Scientist: The target is a Streptomyces pyrroline-5-carboxylate reductase family protein, possibly just one domain: MGVIALFGAGEMGEALLAGLVRSGHEPAGILVVEPRAEHAQRLREEYGITTAPARKAAEPAETVLIVVRPQDVPGLLAAIAPHLRPDCLLVSGRPASRRD

The starting binder is a nanobody, numbered sequentially: QVQLQESGGGLVQAGDSLRLSCTTSGSTFSINTMGWFRQAPGEEREFGASIFSDGTTYYADSVKGRFTISRDNAKNTVYLQMNSLKAEDTAVYYCAAAILRVIGLEEIYAYWGQGTQVTVSS

Predicted starting complex, target first:
């Protein structure tokens, strides 16, 4: 699997990140967008992933996982859509399950 | 600039099949994803199925195996074949289109139909 860009590293985004790494995804191929420097540092140290600004994460991505709040999606798309690869796949990374 | 029109909704009994159609018109050259969403009364709209311009399809778990999305490019029409319908499938079904390749994420779909009601009675 190519580069994955993860937008939104709150509680749900971090749970998804942990699942990706545990399932065997190469951490070096996961770019996480997290503007809080201390949080970004912890994620890099704990998971071995790279953190990057939104545009830098979006440009190489073959898959973009969107875990931001619904109201934030339009602004994020405006910022990154011009920079996406033509074949980039966008997927909701929000927990779809409310089964608990 | 892109217009979507659903048809084929109605009242059916549990276990029945129903086929929805979505006809597109206007400037469709840049559309990479066609999808079906549904909204039950009082619920948030949820993803059902999508088909990309290359024919690849994706389905929500709740409908996988029962629903099939397909397209007929000559007729500018996307279909949703719904088999083994259940009462919980009762909803307004919306056809939607996106420029980007997207699974779910209704916020990315730029164009929407007005919806067609599907009611499944027991």
């Amino acid at each position: 699997m190519g580069v994955i860009a993860l937008f939104g590293a709150g509680e749900m985004g971090e749970a998804l990140l942990a699942g990706l790494v545990r399932s065997g995804h190469e951490p070096a191929g996961i770019l996480v967008v997290e503007p809080r420097a201390e949080h970004a540092q912890r994620l890099r140290e704990e998971y071995g992933i790279t953190t990057a600004p939104a545009r830098k994460a979006a440009e190489p991505a073959e898959t973009v996982l969107i875990v931001v709040r619904p109201q934030d999606v339009p602004g994020l798309l405006a910022a990154i859509a011009p920079h996406l690869r033509p074949d980039c796949l966008l997927v909701s990374g929000r927990p779809a399950s409310r089964r608990d | 600039q892109v217009q979507l029109q659903e048809s084929g909704g109605g009242l059916v009994q549990a276990g029945d099949s129903l086929r929805l159609s979505c006809t597109t018109s206007g400037s469709t050259f840049s559309i990479n994803t066609m999808g079906w969403f549904r909204q039950a009364p009082g619920e948030e709209r949820e993803f059902g199925a999508s088909i990309f311009s290359d024919g690849t399809t994706y389905y929500a778990d709740s409908v996988k195996g029962r629903f099939t999305i397909s397209r007929d490019n000559a007729k500018n029409t996307v279909y949703l074949q719904m088999n083994s319908l259940k009462a919980e499938d009762t909803a307004v079904y919306y056809c939607a289109a996106a420029i980007l390749r997207v699974i779910g994420l209704e916020e990315i779909y730029a164009y929407w139909g007005q919806g067609t009601q599907v009611t499944v009675s027991s």

Where do they meet?

Colleague: At the target's L89–S92 strand and neighboring helical residues, including P70, V73 and L77. The binder's CDR3 forms backbone hydrogen bonds from R101 and I103 to target L90, while its CDR2 residue F52 rests on target L89. Every structure and binding outcome here is computed, not measured.

Scientist: Each candidate mutates the template, our best binder so far. Does L100Y, in CDR3, outperform the start?

Colleague: Yes, it is predicted to, and becomes the template. Leucine touches only target L90, whereas tyrosine also reaches L77, A81 and L84. Its ring probably fills a hydrophobic patch between helix and strand.

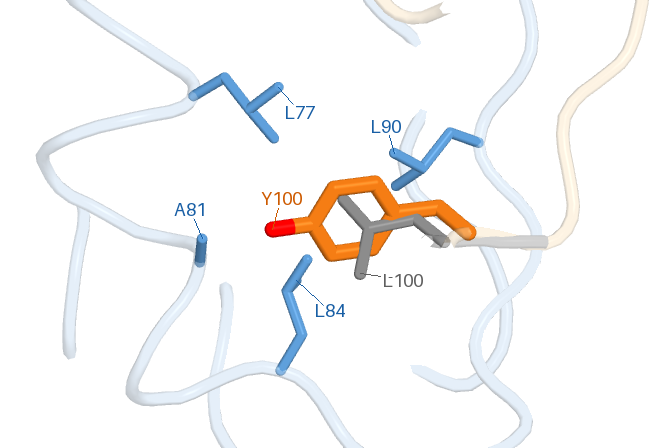
L100Y beside target L77, A81, L84 and L90, with the old side chain gray, the new orange and the target blue. The close-ups each come from a single predicted structure, whose polar contacts are dashed; the text counts only contacts that most of the models share.

Scientist: How do you rate I108V, also in CDR3?

Colleague: Most likely neutral, so the template stands. Valine keeps isoleucine's contacts with target L77 and L90, suggesting the extra carbon adds little in this pose.

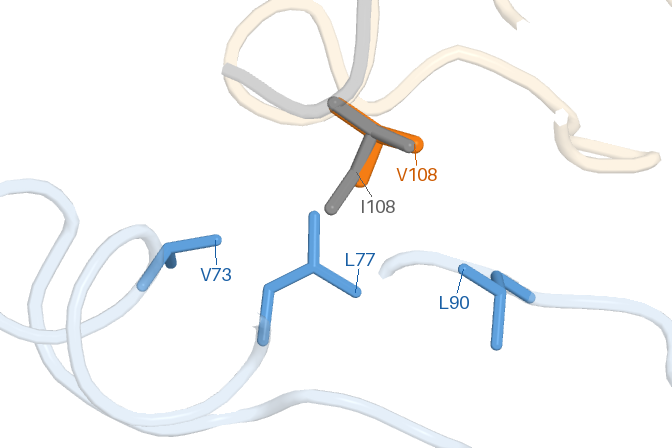
I108V with target V73, L77 and L90.

Scientist: Is binding gained or reduced with R101Y plus V102W?

Colleague: Greatly reduced, in the prediction. Originally R101 lies against target D87 and L89, and V102 against L90. The candidate has no reliable pose. Two bulky rings might disturb the backbone pairing, but neither can be blamed individually.

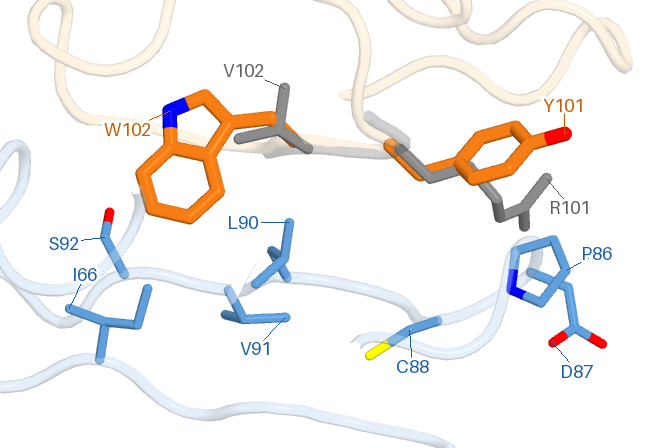
R101Y and V102W near target D87, C88 and L90.

Scientist: Does E107R beat the template?

Colleague: No, it is expected to underperform. Arginine keeps glutamate's contacts with target P70 and V73 and adds a hydrogen bond to P70's backbone. Those contacts don't explain the loss, though the reversed charge might.

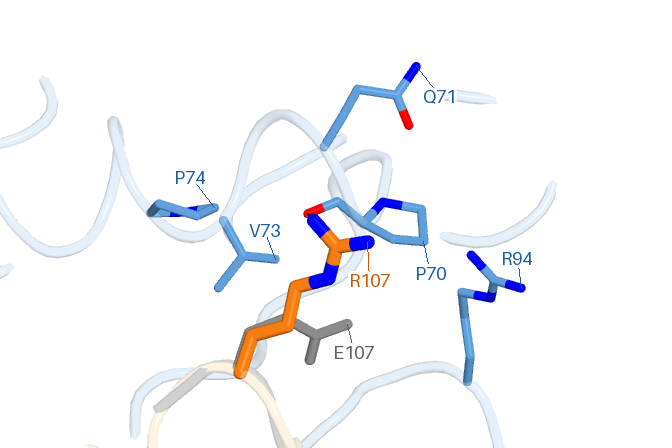
E107R near target P70, V73 and R94.

Scientist: What's your rating of F52H with I108W?

Colleague: Very harmful, most likely. Binder F52 covers target L89 and I108 meets L77 and L90, but the pair leaves no dependable pose. Histidine's polarity, tryptophan's bulk or both could be responsible.

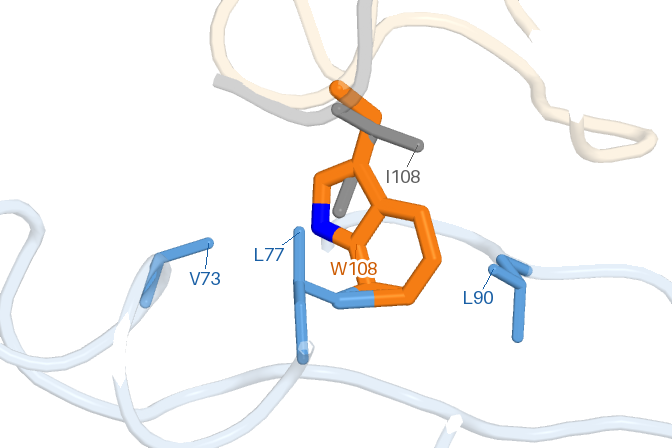
I108W with target V73, L77 and L90.

Scientist: Do Y100R and R101K gain or lose binding?

Colleague: They are predicted to lose some. The pose shifts, and R100 hydrogen-bonds to the backbone of target A81 and R85, keeping L84 but abandoning L77 and L90. K101 retains L89 and the L90 bond but loses D87. Binder I103 gains target V91 and a backbone bond to S92. The new bonds apparently don't repay the lost packing.

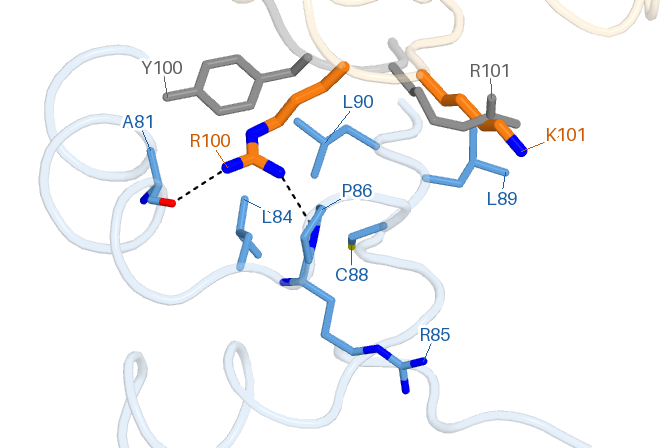
Y100R and R101K near target A81, L84, R85 and L90.

Scientist: Does Y100M outperform the template?

Colleague: No, it falls short in the model. Methionine keeps target A81, L84 and L90 but misses L77, and binder I108 loses L90. A flexible chain seems to fill this patch less well than tyrosine.

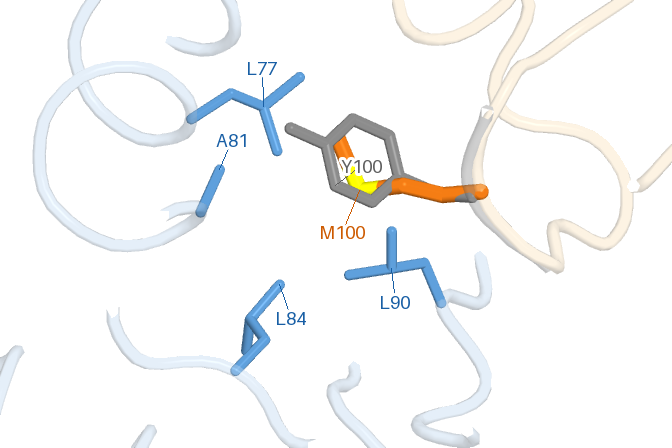
Y100M with target L77, A81, L84 and L90.

Scientist: How would you rate Y100W with L105Y?

Colleague: Probably very harmful. The pose moves, and tryptophan also misses target L77. Binder L105 touches target I66, L90, V91 and S92, while Y105 keeps only S92. Binder V102 loses L90 too. Larger rings bring less packing here, though their effects are entangled.

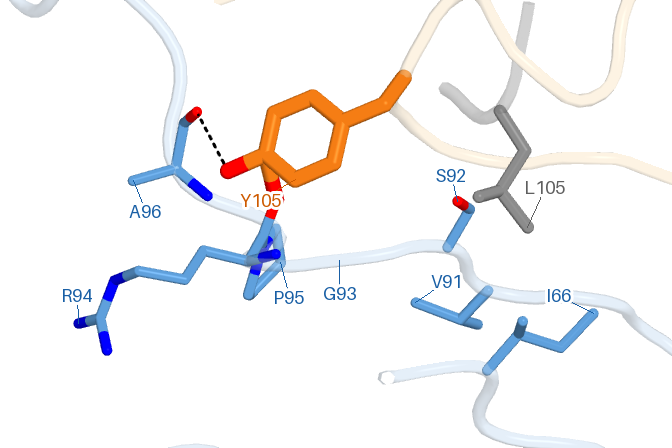
L105Y near target I66, V91 and S92.

Scientist: Is binding gained or reduced with V102G?

Colleague: Reduced, by prediction. Valine sits against target L90, whereas glycine only grazes L89 and L90. Removing the side chain probably costs packing and may loosen the loop.

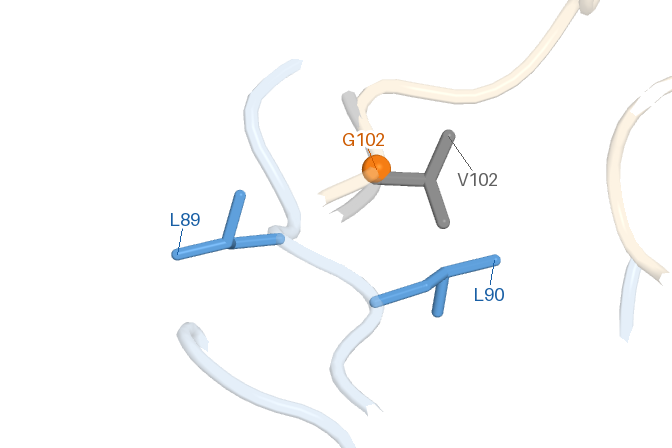
V102G with target L89 and L90.

Scientist: Does V102I improve on the template?

Colleague: No, predicted binding is weaker. Isoleucine also only brushes target L89 and L90, although binder I103 gains V91 and the S92 backbone bond. With smaller and larger residues both losing, valine looks like a close fit.

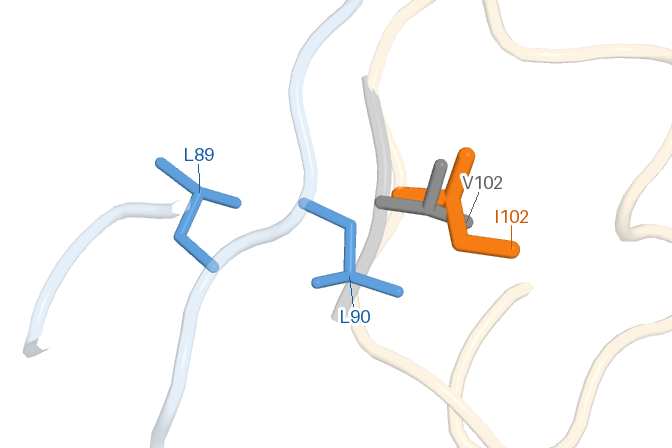
V102I with target L89 and L90.

Scientist: Your verdict on Y100G?

Colleague: Severely harmful, most likely. Glycine removes the ring that spans target L77, A81, L84 and L90, and no credible pose emerges. That suggests the ring is an anchor.

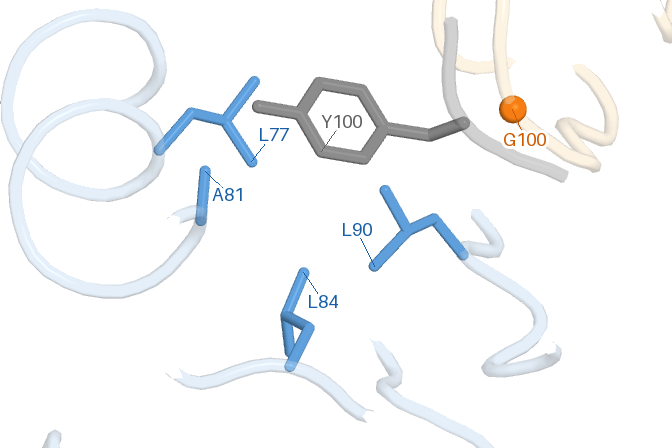
Y100G with target L77, A81, L84 and L90.

Scientist: And Y100G together with L105H: gained or reduced?

Colleague: Reduced in the model, though less drastically than with Y100G alone. G100 makes no lasting contact. In a shifted pose, H105 trades leucine's hydrophobic partners for target R94, and binder I103 bonds to S92. That arrangement may partly offset the missing ring.

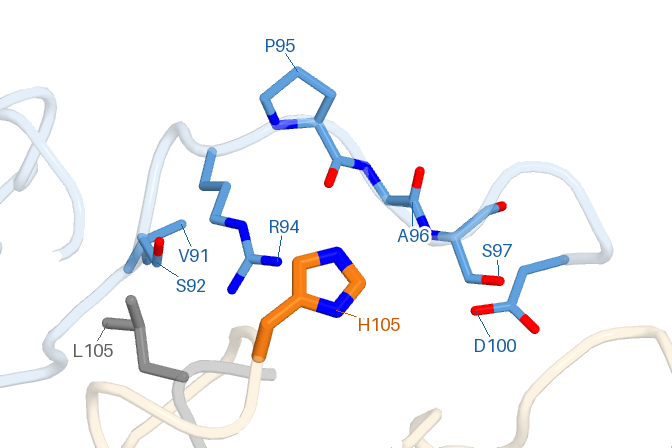
L105H near target V91, S92 and R94.

Scientist: Does L105Q with A110P outperform the template?

Colleague: Yes, in the prediction, and both mutations are carried forward. Q105 gives up leucine's packing and only skims target A96 and S97. Binder position 110 has no stable contact before or after. As the pose shifts, Y100 hydrogen-bonds to target A81's backbone, I103 bonds to S92, and I108 gains V91. Both Y100 and I108 lose target L77, and R101 loses D87. Proline may stiffen CDR3, or glutamine may let it resettle; neither is tested alone.

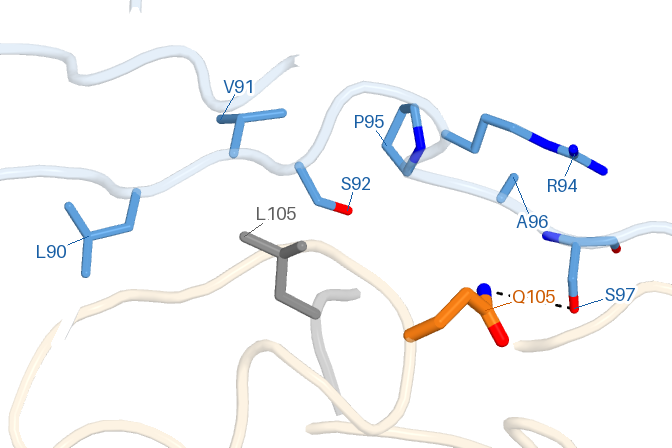
L105Q near target S92, A96 and S97.

Scientist: How does I108V rate on this template?

Colleague: Beneficial, most likely, and it becomes the template. Here isoleucine lies on target L90, V91 and S92, while valine moves to L77. The pose shifts, and binder Y100 regains L77 but surrenders its A81 bond. This mutation was neutral earlier, so its value seems to depend on the surrounding loop.

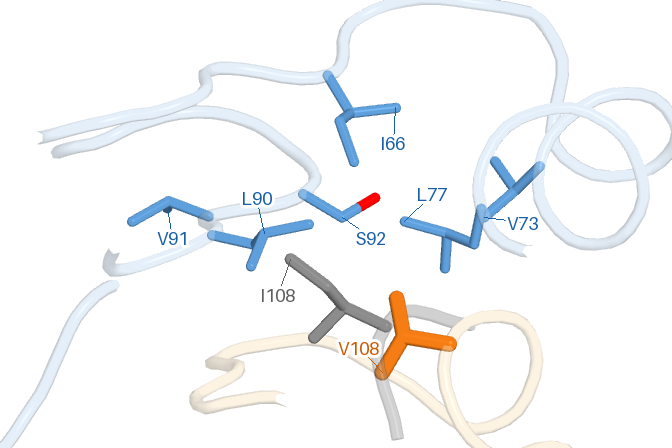
I108V with target L77, L90, V91 and S92.

Scientist: Is binding gained or reduced by reverting with Y100L?

Colleague: Sharply reduced, the model predicts. Leucine keeps target L90 but loses L77 and A81. Binder V102 also loses L90, though I103 gains V91. The reshaped loop still appears to need tyrosine's reach.

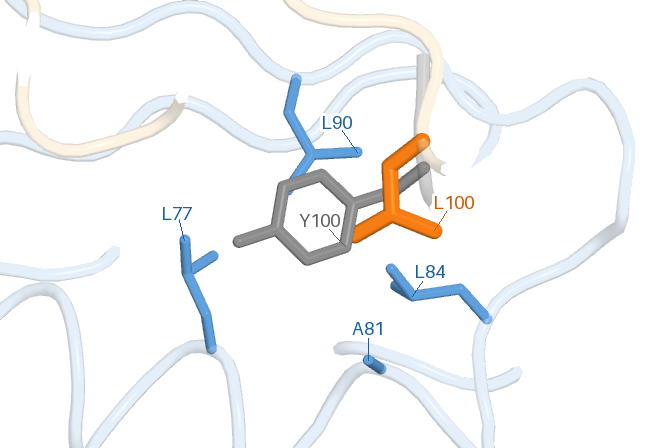
Y100L with target L77, A81, L84 and L90.

Scientist: Does E107V outperform the template?

Colleague: No, it is predicted to do far worse. Glutamate rests on target V73, and valine yields no trustworthy pose. That contact doesn't explain so large a loss; glutamate's charge or its effect on loop shape may matter.

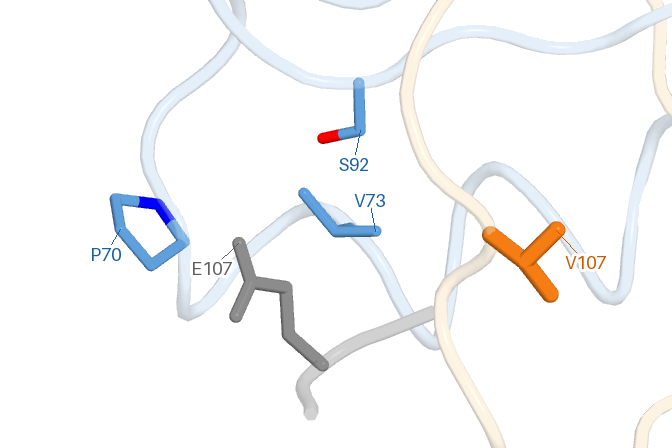
E107V laid onto the template's pose, with target P70, V73 and S92.

Scientist: How do you rate T57S with Y59F, in CDR2?

Colleague: Neutral, most likely, so neither is kept. Both original residues only graze target D100, and their replacements make no consistent contact. There is probably little to lose at this edge.

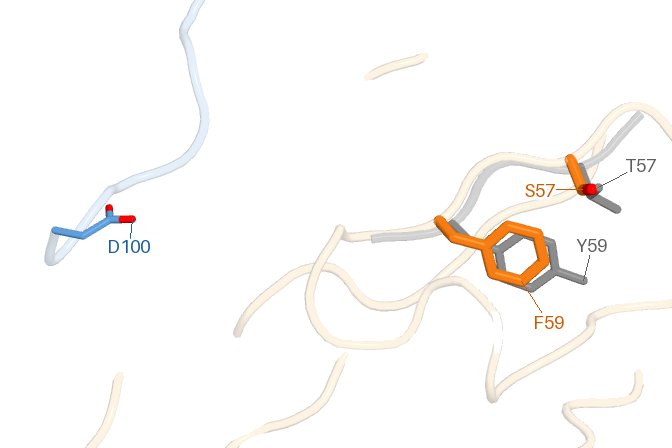
T57S and Y59F with target D100.

Scientist: Is binding gained or reduced with Y58H?

Colleague: Neither; predicted binding is about unchanged, and the template stays. Tyrosine leans on target R99 and histidine doesn't, so that contact seems dispensable.

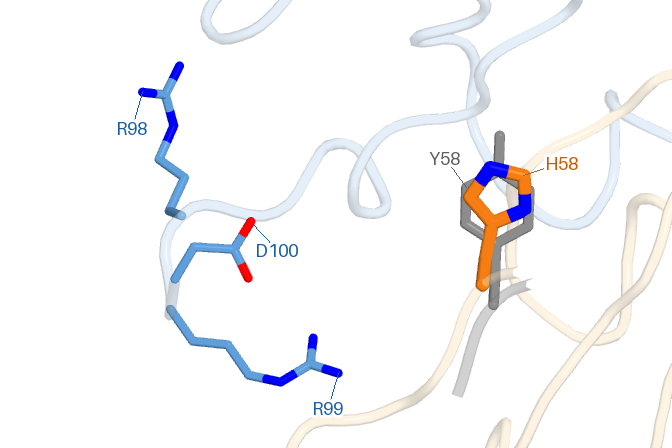
Y58H with target R98, R99 and D100.

Scientist: Which design comes out best overall?

Colleague: The one carrying L100Y, L105Q, I108V and A110P, with a confidently modelled interface and far better predicted binding than the start: QVQLQESGGGLVQAGDSLRLSCTTSGSTFSINTMGWFRQAPGEEREFGASIFSDGTTYYADSVKGRFTISRDNAKNTVYLQMNSLKAEDTAVYYCAAAIYRVIGQEEVYPYWGQGTQVTVSS

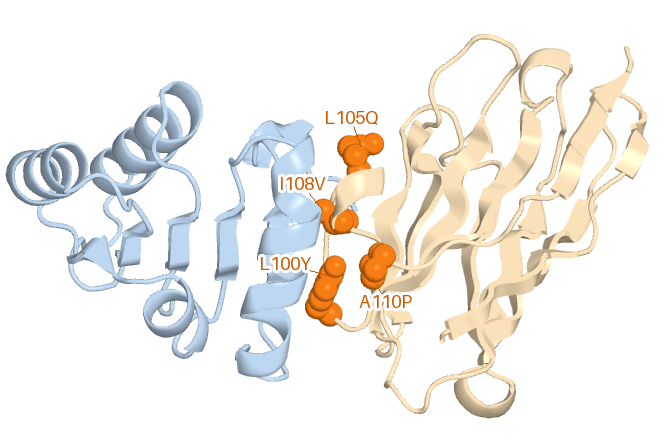
The final complex, with the target pale blue, the binder pale orange and side chains that differ from the start as orange spheres.

Scientist: So what does this target want from a binder?

Colleague: The predictions favor a CDR3 that pairs with the target's strand and covers the hydrophobic surface beside it. Binder R101 and I103 supply backbone bonds to target L90 and S92, and join F52 against L89. The S92 bond also appears in losing candidates, so it isn't sufficient alone.

For side chains, they favor tyrosine at binder position 100, spanning target L77, A81 and L90, valine at 102 against L90, and glutamate at 107 beside V73. With Q105 and P110 in place, valine is preferred at 108, against L77. Binder positions 57 to 59 tolerate the changes tried.

They argue against replacing Y100, shrinking or enlarging V102, and putting arginine or valine at 107. Every candidate introducing tryptophan fares far worse, though always alongside another mutation. Fit appears to matter more than bulk or extra hydrogen bonds.